# Reading a nanobody interface edit by edit: DUF5751 domain-containing protein

The target is the DUF5751 domain-containing protein from *Metallosphaera hakonensis*.

Target sequence: MESLIVSANRIDRLILEQIKEELESTGISTITMTEIIHISLFAYNWSKNAFNASFIMEKLTNKLSNFPVSMIIVLFSPTMEYNGYYPECIKRDNIVLFSLGNIRKRYDGLNFIDEVRDRILDYTKKGDVCSNFP

Starting nanobody: EVQLVESGGGTVQPGGSLRLSCEVSGTNFDIDEMGWDRQAPGKQRELVATITSGGDTDYADSVKGRFAISRDKDKNTVYLEMNNLKPEDTAVYYCDVFYWTLSSRRFGHSWGQGTQVTVSS

Predicted complex (target, then binder):
């Protein structure tokens, strides 16, 4: 079963490749796609100092809802805000959106890529670590 | 480490023009996208114009056809040309930069202290 790793714009290419390598070292087969979705600055919420996660998720759903894969993991480097808080990830159906900026608020050091990998693995096994987007 | 300095604000009569400039300085970054936002007294900040690193522009509806954003390709400088100014355009204008740090590969966002634009008769 293949997992699709998708970047929205605004993710560093080298970070994306490192996360992909970490996931593959655990036996997960991945497909990488980049720059599929343009997130304009008009999605930025000035009062929250973050991008609007609901706007991002709606664009992702519209673009990716018919992709023939079991799971779509989207990495987004900036911070994102959802309903008044800053979740590390939100999900809808088989699409999971991770904010690296929100993860960095808790875990910003030499092991950051390991921390991202572990969060993705936790989601694939448990499914309840991300906020649900209806 | 990324610093922005806005300039070019001032007072003009309705129908007048102003050109704002923003110099972005610092080391070890690549610019992702730049823009201008503004805040009028008692109102929320609103995005006015954006320009991508590839030169694509976008505008708020309230300024389309009157404002033009541009950048100097040889410098990290962005401009906002404001024409046919109206009293509603009175605000503090802030320059925004979204960037990538080269050494840590982090996505960052910074803005300056702002420059005042006043349109009054």
């Amino acid at each position: 079963m293949e997992s699709l790793i998708v970047s929205a714009n605004r993710i560093d290419r080298l970070i994306l490749e490192q996360i992909k390598e970490e996931l593959e070292s655990t036996g997960i087969s991945t497909i990488t796609m980049t720059e599929i979705i343009h997130i304009s600055l008009f999605a930025y919420n000035w009062s929250k100092n973050a991008f609007n996660a609901s706007f991002i998720m709606e664009k992702l759903t519209n673009k990716l809802s018919n992709f023939p894969v079991s799971m779509i993991i989207v990495l987004f480097s900036p911070t994102m805000e959802y309903n008044g808080y800053y979740p590390e990830c939100i999900k809808r159906d088989n699409i999971v959106l991770f904010s690296l900026g929100n993860i960095r608020k808790r875990y910003d050091g030499l092991n950051f890529i390991d921390e991202v990998r572990d969060r993705i693995l936790d989601y694939t096994k448990k499914g309840d670590v991300c906020s649900n987007f209806p | 480490e990324v610093q922005l300095v806005e300039s070019g604000g001032g007072t003009v009569q309705p129908g007048g023009s102003l050109r704002l400039s923003c110099e972005v300085s610092g080391t070890n970054f690549d610019i992702d996208e730049m823009g201008w936002d503004r805040q009028a007294p008692g109102k929320q900040r609103e995005l006015v114009a954006t320009i991508t690193s590839g030169g694509d522009t976008d505008y708020a509806d309230s300024v389309k056809g009157r404002f033009a954003i541009s950048r100097d390709k040889d410098k990290n400088t962005v401009y906002l040309e404001m024409n046919n100014l109206k009293p509603e355009d009175t605000a503090v204008y802030y320059c925004d930069v979204f960037y990538w740090t080269l050494s840590s590969r982090r996505f960052g966002h910074s803005w300056g202290q702002g420059t005042q634009v006043t349109v009054s008769s």

Everything below is computed, not measured: the structures are models, and each ranking reflects a model's own estimate of how well the two proteins bind.

## Round 1: p.Glu33Ile

Glu33 of the binder (counting straight along the chain, as everywhere here) sits in CDR1. In the starting design, which is the first baseline, it forms a salt bridge with the target's Arg10 and rests against the target's Leu41. The edit replaces this acid with a greasy, branched side chain.

The edited design ranks lower, so the baseline stays. The model no longer settles on a trustworthy placement, so the new contacts can't be read. A likely reason is that isoleucine, being uncharged, cannot pair with Arg10.

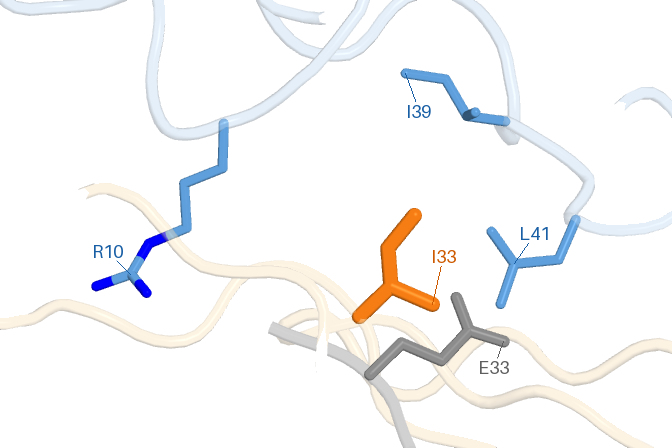
Close-up of p.Glu33Ile, with the old side chain in gray, the new one in orange and the target's Arg10, Ile39 and Leu41 in blue. Throughout, dashed lines are the polar contacts of just the one model drawn; some don't hold up in repeat predictions, and the text doesn't count them.

## Round 2: p.Met34Tyr and p.Asp96Trp

Two edits arrive together, both introducing large aromatic rings. Met34, in CDR1, has no lasting contact with the target. Asp96, in CDR3, lies against the target's Trp46.

The pair brings a predicted loss, and the baseline is kept. Again the model gives no dependable position for either new side chain. Two bulky rings may be hard to fit here, but the round cannot say which of them matters more.

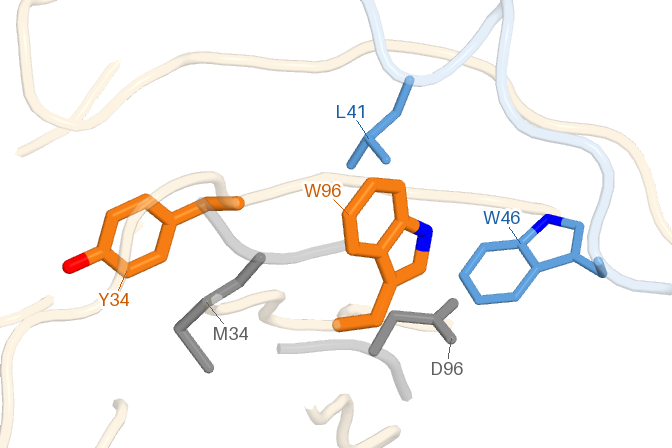
Close-up of p.Asp96Trp and p.Met34Tyr, with the target's Leu41 and Trp46.

## Round 3: p.Tyr59Ala and p.Arg106Phe

Tyr59, in CDR2, only grazes the target's Phe42. Arg106, in CDR3, has a mixed position: it forms a salt bridge with the target's Asp108 but also lies against the target's Arg104, a residue of like charge.

The two edits are tolerated together: the design ranks level with the baseline, which stays unchanged. Ala59 still grazes Phe42, and Phe106 still rests on Arg104. Nearby, the salt bridge to the target's Arg10 passes from the binder's Asp32 to its Asp30. Removing Arg106 gives up an attraction and a repulsion at once, which may be why little changes overall.

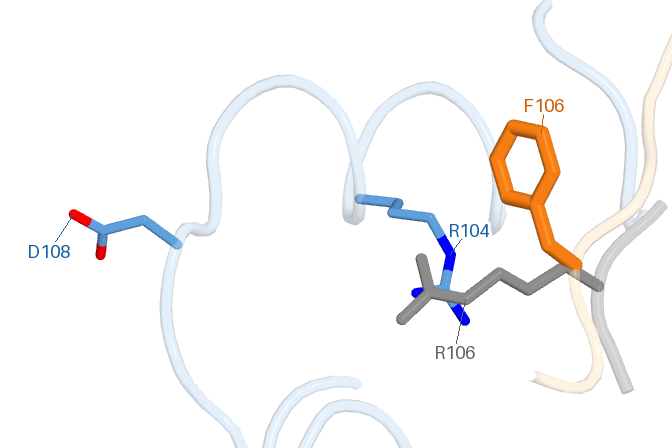
Close-up of p.Arg106Phe, with the target's Arg104 and Asp108.

## Round 4: p.Asp56Ser and p.Ser103Arg

Asp56 is in CDR2 and Ser103 in CDR3. Neither has a lasting contact with the target, so this round tests the edge of the interface.

The modelled interaction is essentially unchanged, and the baseline stands. Ser56 and Arg103 make no lasting contact either. The only shift is that Asp30 again takes over from Asp32 as the partner of the target's Arg10. Side chains this far from the target probably have little direct influence.

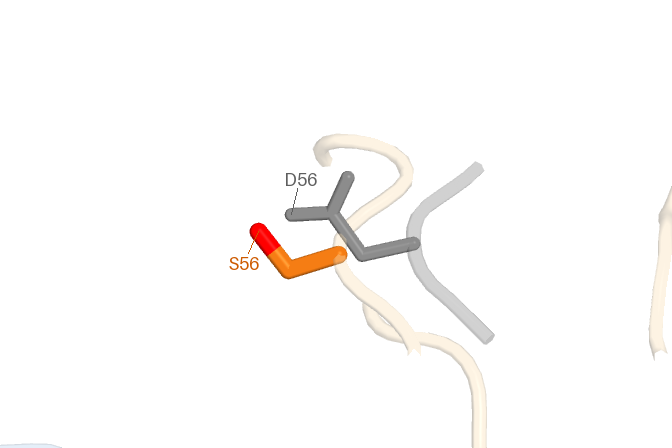
Close-up of p.Asp56Ser, where no target residue lies close enough to be drawn.

## Round 5: p.Asp58Glu

Asp58, in CDR2, rests against the target's Phe42. The edit keeps the negative charge and lengthens the side chain by one carbon.

The modelled interaction gets stronger, and this design becomes the new baseline. Glu58 keeps its contact with Phe42 and adds a hydrogen bond to the target's Ser40, while the binder's Phe98 loses its contact with the target's Phe51. Because the edit was made alone, the predicted gain belongs to it. The extra length probably lets the acid reach Ser40.

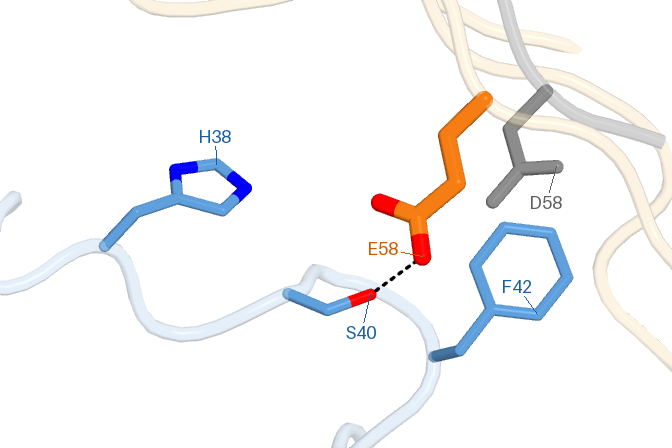
Close-up of p.Asp58Glu, with the target's His38, Ser40 and Phe42.

## Round 6: p.Thr50Phe

Thr50, in CDR2, is a small residue lying against the target's Leu41. Phenylalanine puts a much larger, wholly nonpolar ring in the same place.

The edit is predicted to be damaging, and the baseline does not move. Phe50 still touches Leu41 but reaches nothing new. Meanwhile Glu33 loses its salt bridge with the target's Arg10, although Asp30 gains one. The ring's size may disturb its surroundings without earning any contact in return.

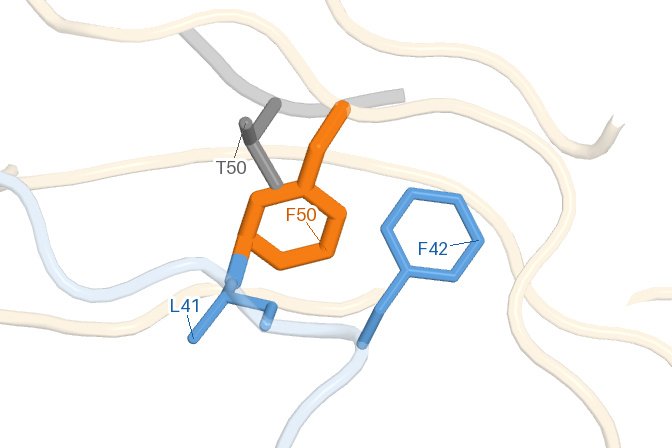
Close-up of p.Thr50Phe, with the target's Leu41 and Phe42.

## Round 7: p.Asp32Gly and p.Arg106Phe

Asp32, in CDR1, holds a salt bridge with the target's Arg10, and glycine removes its side chain altogether. p.Arg106Phe returns from Round 3, again replacing an arginine placed between the target's Asp108 and Arg104.

The design ranks far lower, and the baseline remains. No reliable pose emerges, so there are no new contacts to interpret. Since p.Arg106Phe was tolerated in its earlier pairing, the loss of Asp32's negative charge is the likelier cause, though neither edit was tested alone.

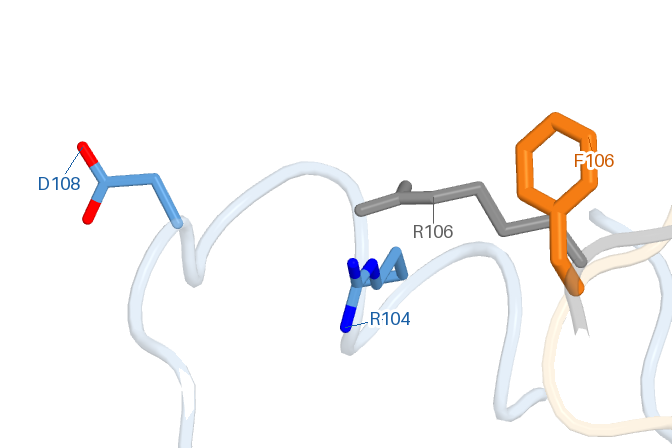
Close-up of p.Arg106Phe, with the target's Arg104 and Asp108.

## Round 8: p.Glu58Ser and p.Trp100Arg

Glu58 is the CDR2 residue from Round 5, hydrogen-bonded to the target's Ser40 and touching Phe42. Trp100, in CDR3, spreads across the target's Arg10, Ile11, Asp12 and Ser77. One edit shortens an acid; the other trades a broad aromatic for a positive charge.

Together they are predicted to be severely damaging, so the baseline holds. The model finds no convincing placement for either. An arginine at position 100 would probably sit uneasily near the target's Arg10, but the shortened residue 58 may share the blame.

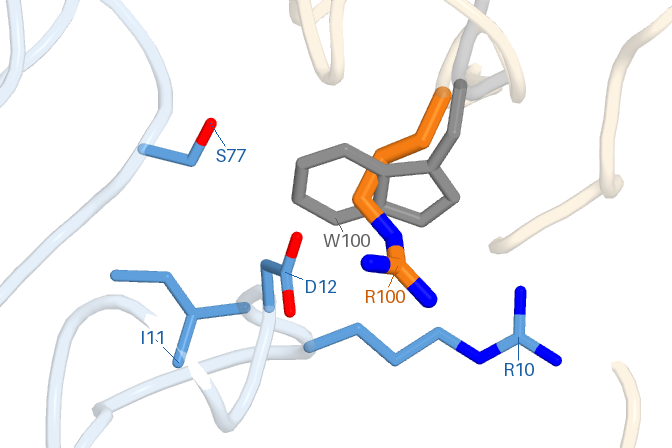
Close-up of p.Trp100Arg, with the target's Arg10, Ile11, Asp12 and Ser77.

## Round 9: p.Thr50Trp and p.Phe107Trp

Thr50 is back, now exchanged for the largest side chain of all. Phe107, in CDR3, lies against the target's Arg10 and Pro78, and it too becomes tryptophan.

The modelled interaction gets much weaker, and the baseline is retained. Trp50 still touches Leu41, and Trp107 meets the target's Phe51 and Pro78 but leaves Arg10. Asp32 and Glu33 both lose their salt bridges with Arg10, and only Asp30 gains one. Too much bulk is a plausible cause, though the two positions can't be separated.

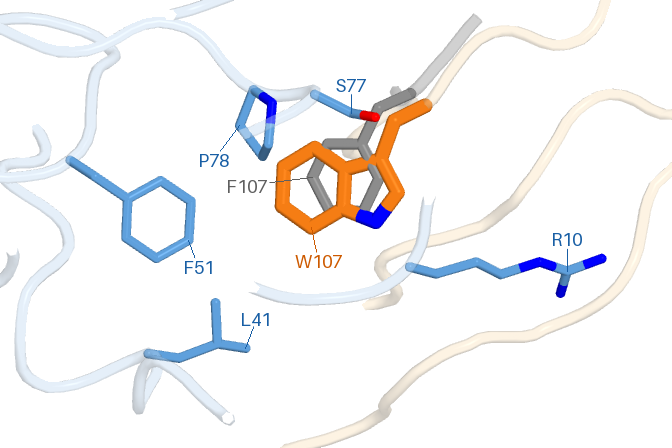
Close-up of p.Phe107Trp, with the target's Arg10, Leu41, Phe51, Ser77 and Pro78.

## Round 10: p.Asp96Ala

Asp96, the CDR3 neighbor of the target's Trp46, is now cut back to a single methyl group.

The edit is predicted to be tolerated, with no real change in rank and no change of baseline. Ala96 leaves Trp46 and just brushes Leu41. Asp30 replaces Asp32 and Glu33 as the partner of Arg10, while Glu33 turns to Ser40 and hydrogen-bonds to the backbone of Leu41. Asp96 was making no salt bridge or hydrogen bond to the target, so losing its charge probably costs little.

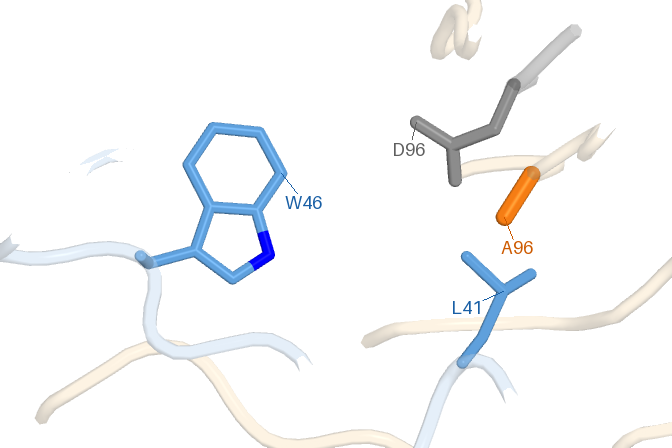
Close-up of p.Asp96Ala, with the target's Leu41 and Trp46.

## Round 11: p.Glu58Phe and p.Phe107Ile

At position 58, the acid that bonds to the target's Ser40 and touches Phe42 becomes an aromatic ring. At position 107, the ring touching Arg10 and Pro78 becomes a smaller, branched side chain.

The design ranks about level with the baseline, which stays in place. Phe58 keeps Phe42 but loses the bond to Ser40; Ile107 touches only Ser77. Elsewhere, Glu33 gives up its salt bridge with Arg10 and hydrogen-bonds to the target's His38 and Ser40. That new bond to Ser40 may offset the one lost at position 58.

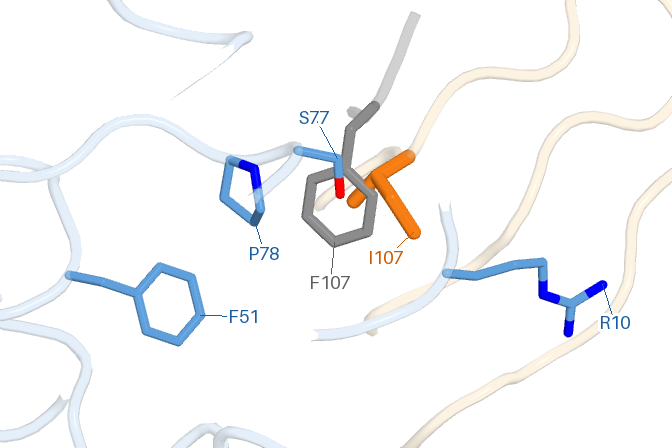
Close-up of p.Phe107Ile, with the target's Arg10, Phe51, Ser77 and Pro78.

## Round 12: p.Phe98Tyr and p.His109Arg

Both residues are in CDR3. Phe98 touches the target's Leu41 and Tyr44. His109 hydrogen-bonds to Tyr44 and lies against Tyr44 and Trp46. The first edit adds a hydroxyl to a ring, and the second brings in a longer, positively charged side chain.

The pair is predicted to be advantageous and becomes the baseline. Tyr98 now touches Leu41 and Phe51, while Arg109 keeps Tyr44 and Trp46 without the hydrogen bond. Asp30 takes over the salt bridge with Arg10, freeing Glu33 to hydrogen-bond to His38 and the backbone of Leu41. Those polar contacts may help, but the contacts don't show which edit deserves credit.

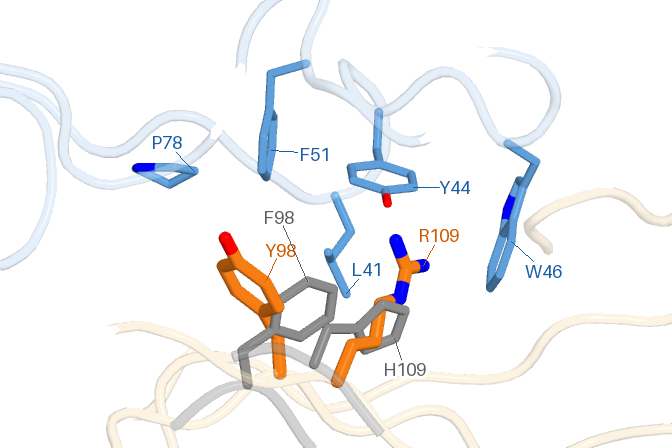
Close-up of p.His109Arg and p.Phe98Tyr, with the target's Leu41, Tyr44, Trp46, Phe51 and Pro78.

## Round 13: p.Asp32Glu and p.Phe107Tyr

In the current baseline, Asp32 merely skims the target's His38, and Phe107 touches Asn9, Arg10, Ser77 and Pro78. Both edits are conservative: one lengthens an acid, and the other adds a hydroxyl to a ring.

The design ranks higher and is carried forward. Glu32 now contacts and hydrogen-bonds to His38, despite lying near the target's Glu35, a like charge. Tyr107 keeps all four of its neighbors and adds a hydrogen bond to the backbone of Arg10. Each edit adds a polar contact that could explain the predicted gain, but they were not tested separately.

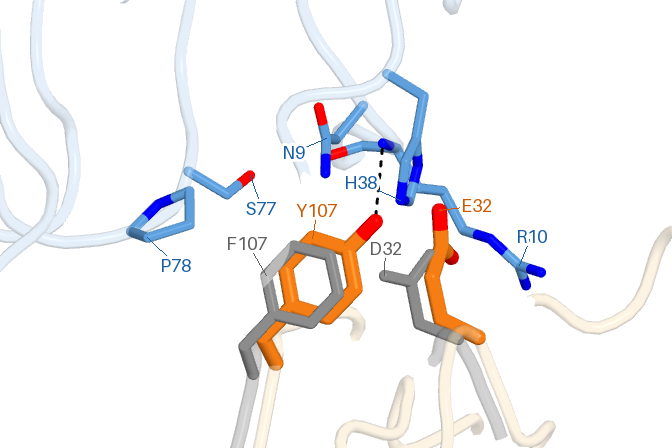
Close-up of p.Phe107Tyr and p.Asp32Glu, with the target's Asn9, Arg10, His38, Ser77 and Pro78.

## Round 14: p.Arg105Leu and p.Tyr107Ala

Arg105, in CDR3, forms a salt bridge with the target's Asp12 and also touches Leu14. Tyr107 has the contacts just described. Both are replaced by smaller, nonpolar residues.

The modelled interaction weakens greatly, leaving the baseline as it was. Leu105 moves to the target's Ile15, and Ala107 hardly meets Ser77 and Pro78. A few contacts appear elsewhere, including Trp100 with Ser77. Losing the charge pair with Asp12 and the ring at 107 probably both hurt, in unknown proportion.

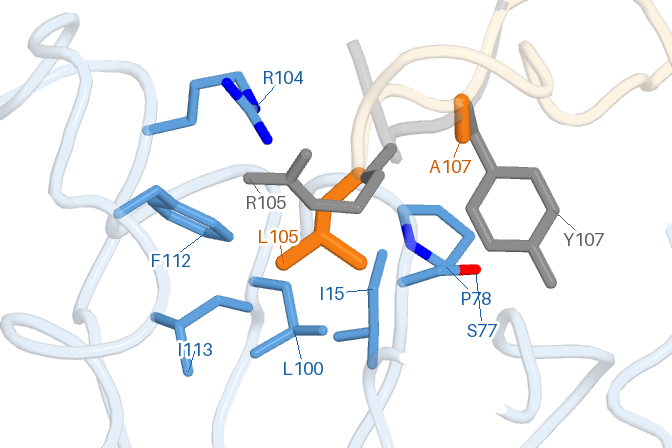
Close-up of p.Arg105Leu and p.Tyr107Ala, with the old binder laid onto the new pose and the target's Ile15, Ser77, Pro78, Leu100, Arg104, Phe112 and Ile113.

## Round 15: p.Arg106Leu and p.Tyr107Trp

Arg106 now lies beside the target's Arg104 without its earlier salt bridge to Asp108. Tyr107 is edited again, this time to a larger aromatic.

The result is a large predicted loss, and the baseline survives. Leu106 still rests on Arg104. Trp107 keeps Ser77 and Pro78 but loses Asn9, Arg10 and the backbone hydrogen bond. Glu32 also lets go of His38. The missing polar contacts are a reasonable suspect, although the edits remain entangled.

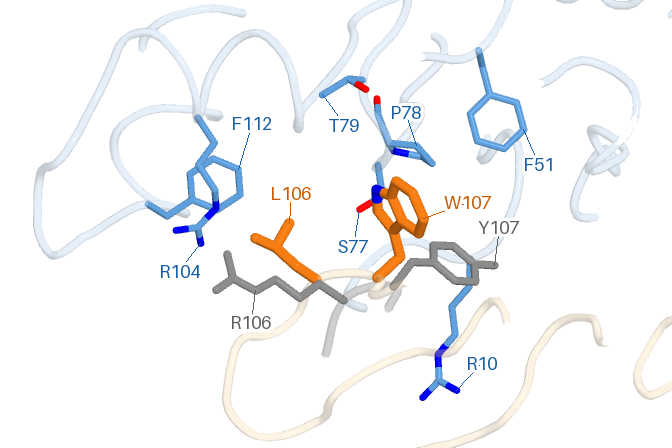
Close-up of p.Tyr107Trp and p.Arg106Leu, with the target's Arg10, Phe51, Ser77, Pro78, Thr79, Arg104 and Phe112.

## Round 16: p.Asp96Tyr and p.Tyr98Ser

Asp96 lightly touches the target's Leu41 and Trp46, while Tyr98 lies against Leu41 and Phe51. The edits effectively add a ring at one position and remove one two residues away.

This design ranks far lower, and the baseline is unchanged. Tyr96 contacts Leu41, but Ser98 holds on to nothing. Arg109 gains a hydrogen bond to Tyr44, while Glu32 loses His38 and Thr50 loses Leu41. Serine is probably too small and polar to replace the ring at 98, though the new bulk at 96 may contribute.

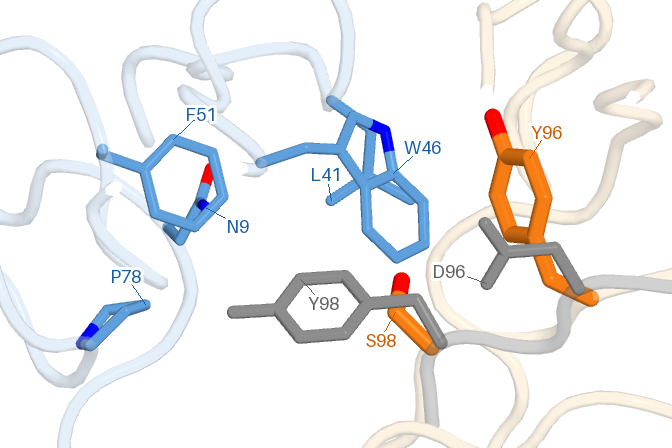
Close-up of p.Tyr98Ser and p.Asp96Tyr, with the target's Asn9, Leu41, Trp46, Phe51 and Pro78.

## The final design

The best design overall is the one from Round 13. It carries p.Asp32Glu, p.Asp58Glu, p.Phe98Tyr, p.Phe107Tyr and p.His109Arg, and it is predicted to bind far better than the start.

Final nanobody: EVQLVESGGGTVQPGGSLRLSCEVSGTNFDIEEMGWDRQAPGKQRELVATITSGGDTEYADSVKGRFAISRDKDKNTVYLEMNNLKPEDTAVYYCDVYYWTLSSRRYGRSWGQGTQVTVSS

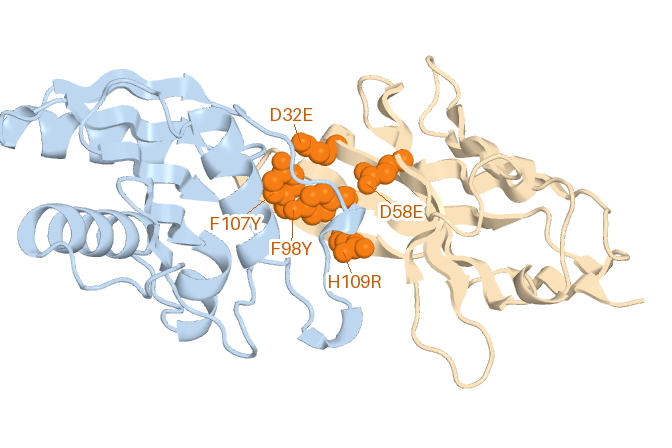
The whole final complex, with the target in pale blue, the binder in pale orange and the side chains that differ from the start as orange spheres.

## What this target wants from a binder

The predictions favor acids in CDR1, facing the target's Arg10 and His38. Position 33 should stay acidic: isoleucine alone was predicted to be damaging. Glutamate at 32 looks useful, but it was tested only alongside Tyr107.

In CDR2, glutamate at 58 has the clearest support, reaching Ser40 while touching Phe42. Phenylalanine was tolerated there in a pair. Position 50 favors a small residue: phenylalanine alone ranked lower, and tryptophan was in a pair that did much worse.

In CDR3, the predictions favor aromatic rings at 98, 100 and 107. Tyrosine at 107 adds a bond to the Arg10 backbone; isoleucine was tolerated in one pairing, while alanine and tryptophan appeared only in losing ones. Arginine at 105 suits the target's Asp12, and arginine at 109 suits the surface around Tyr44, though both rest on paired edits. Position 96 accepts alanine, but large rings there came only with losses. Position 106 remains unsettled, since its replacements were tolerated once and failed twice in company.

The things to avoid are losing the acid at 33, adding bulk at 50 and, more tentatively, stripping the rings from CDR3 or placing a positive charge at 100, near Arg10.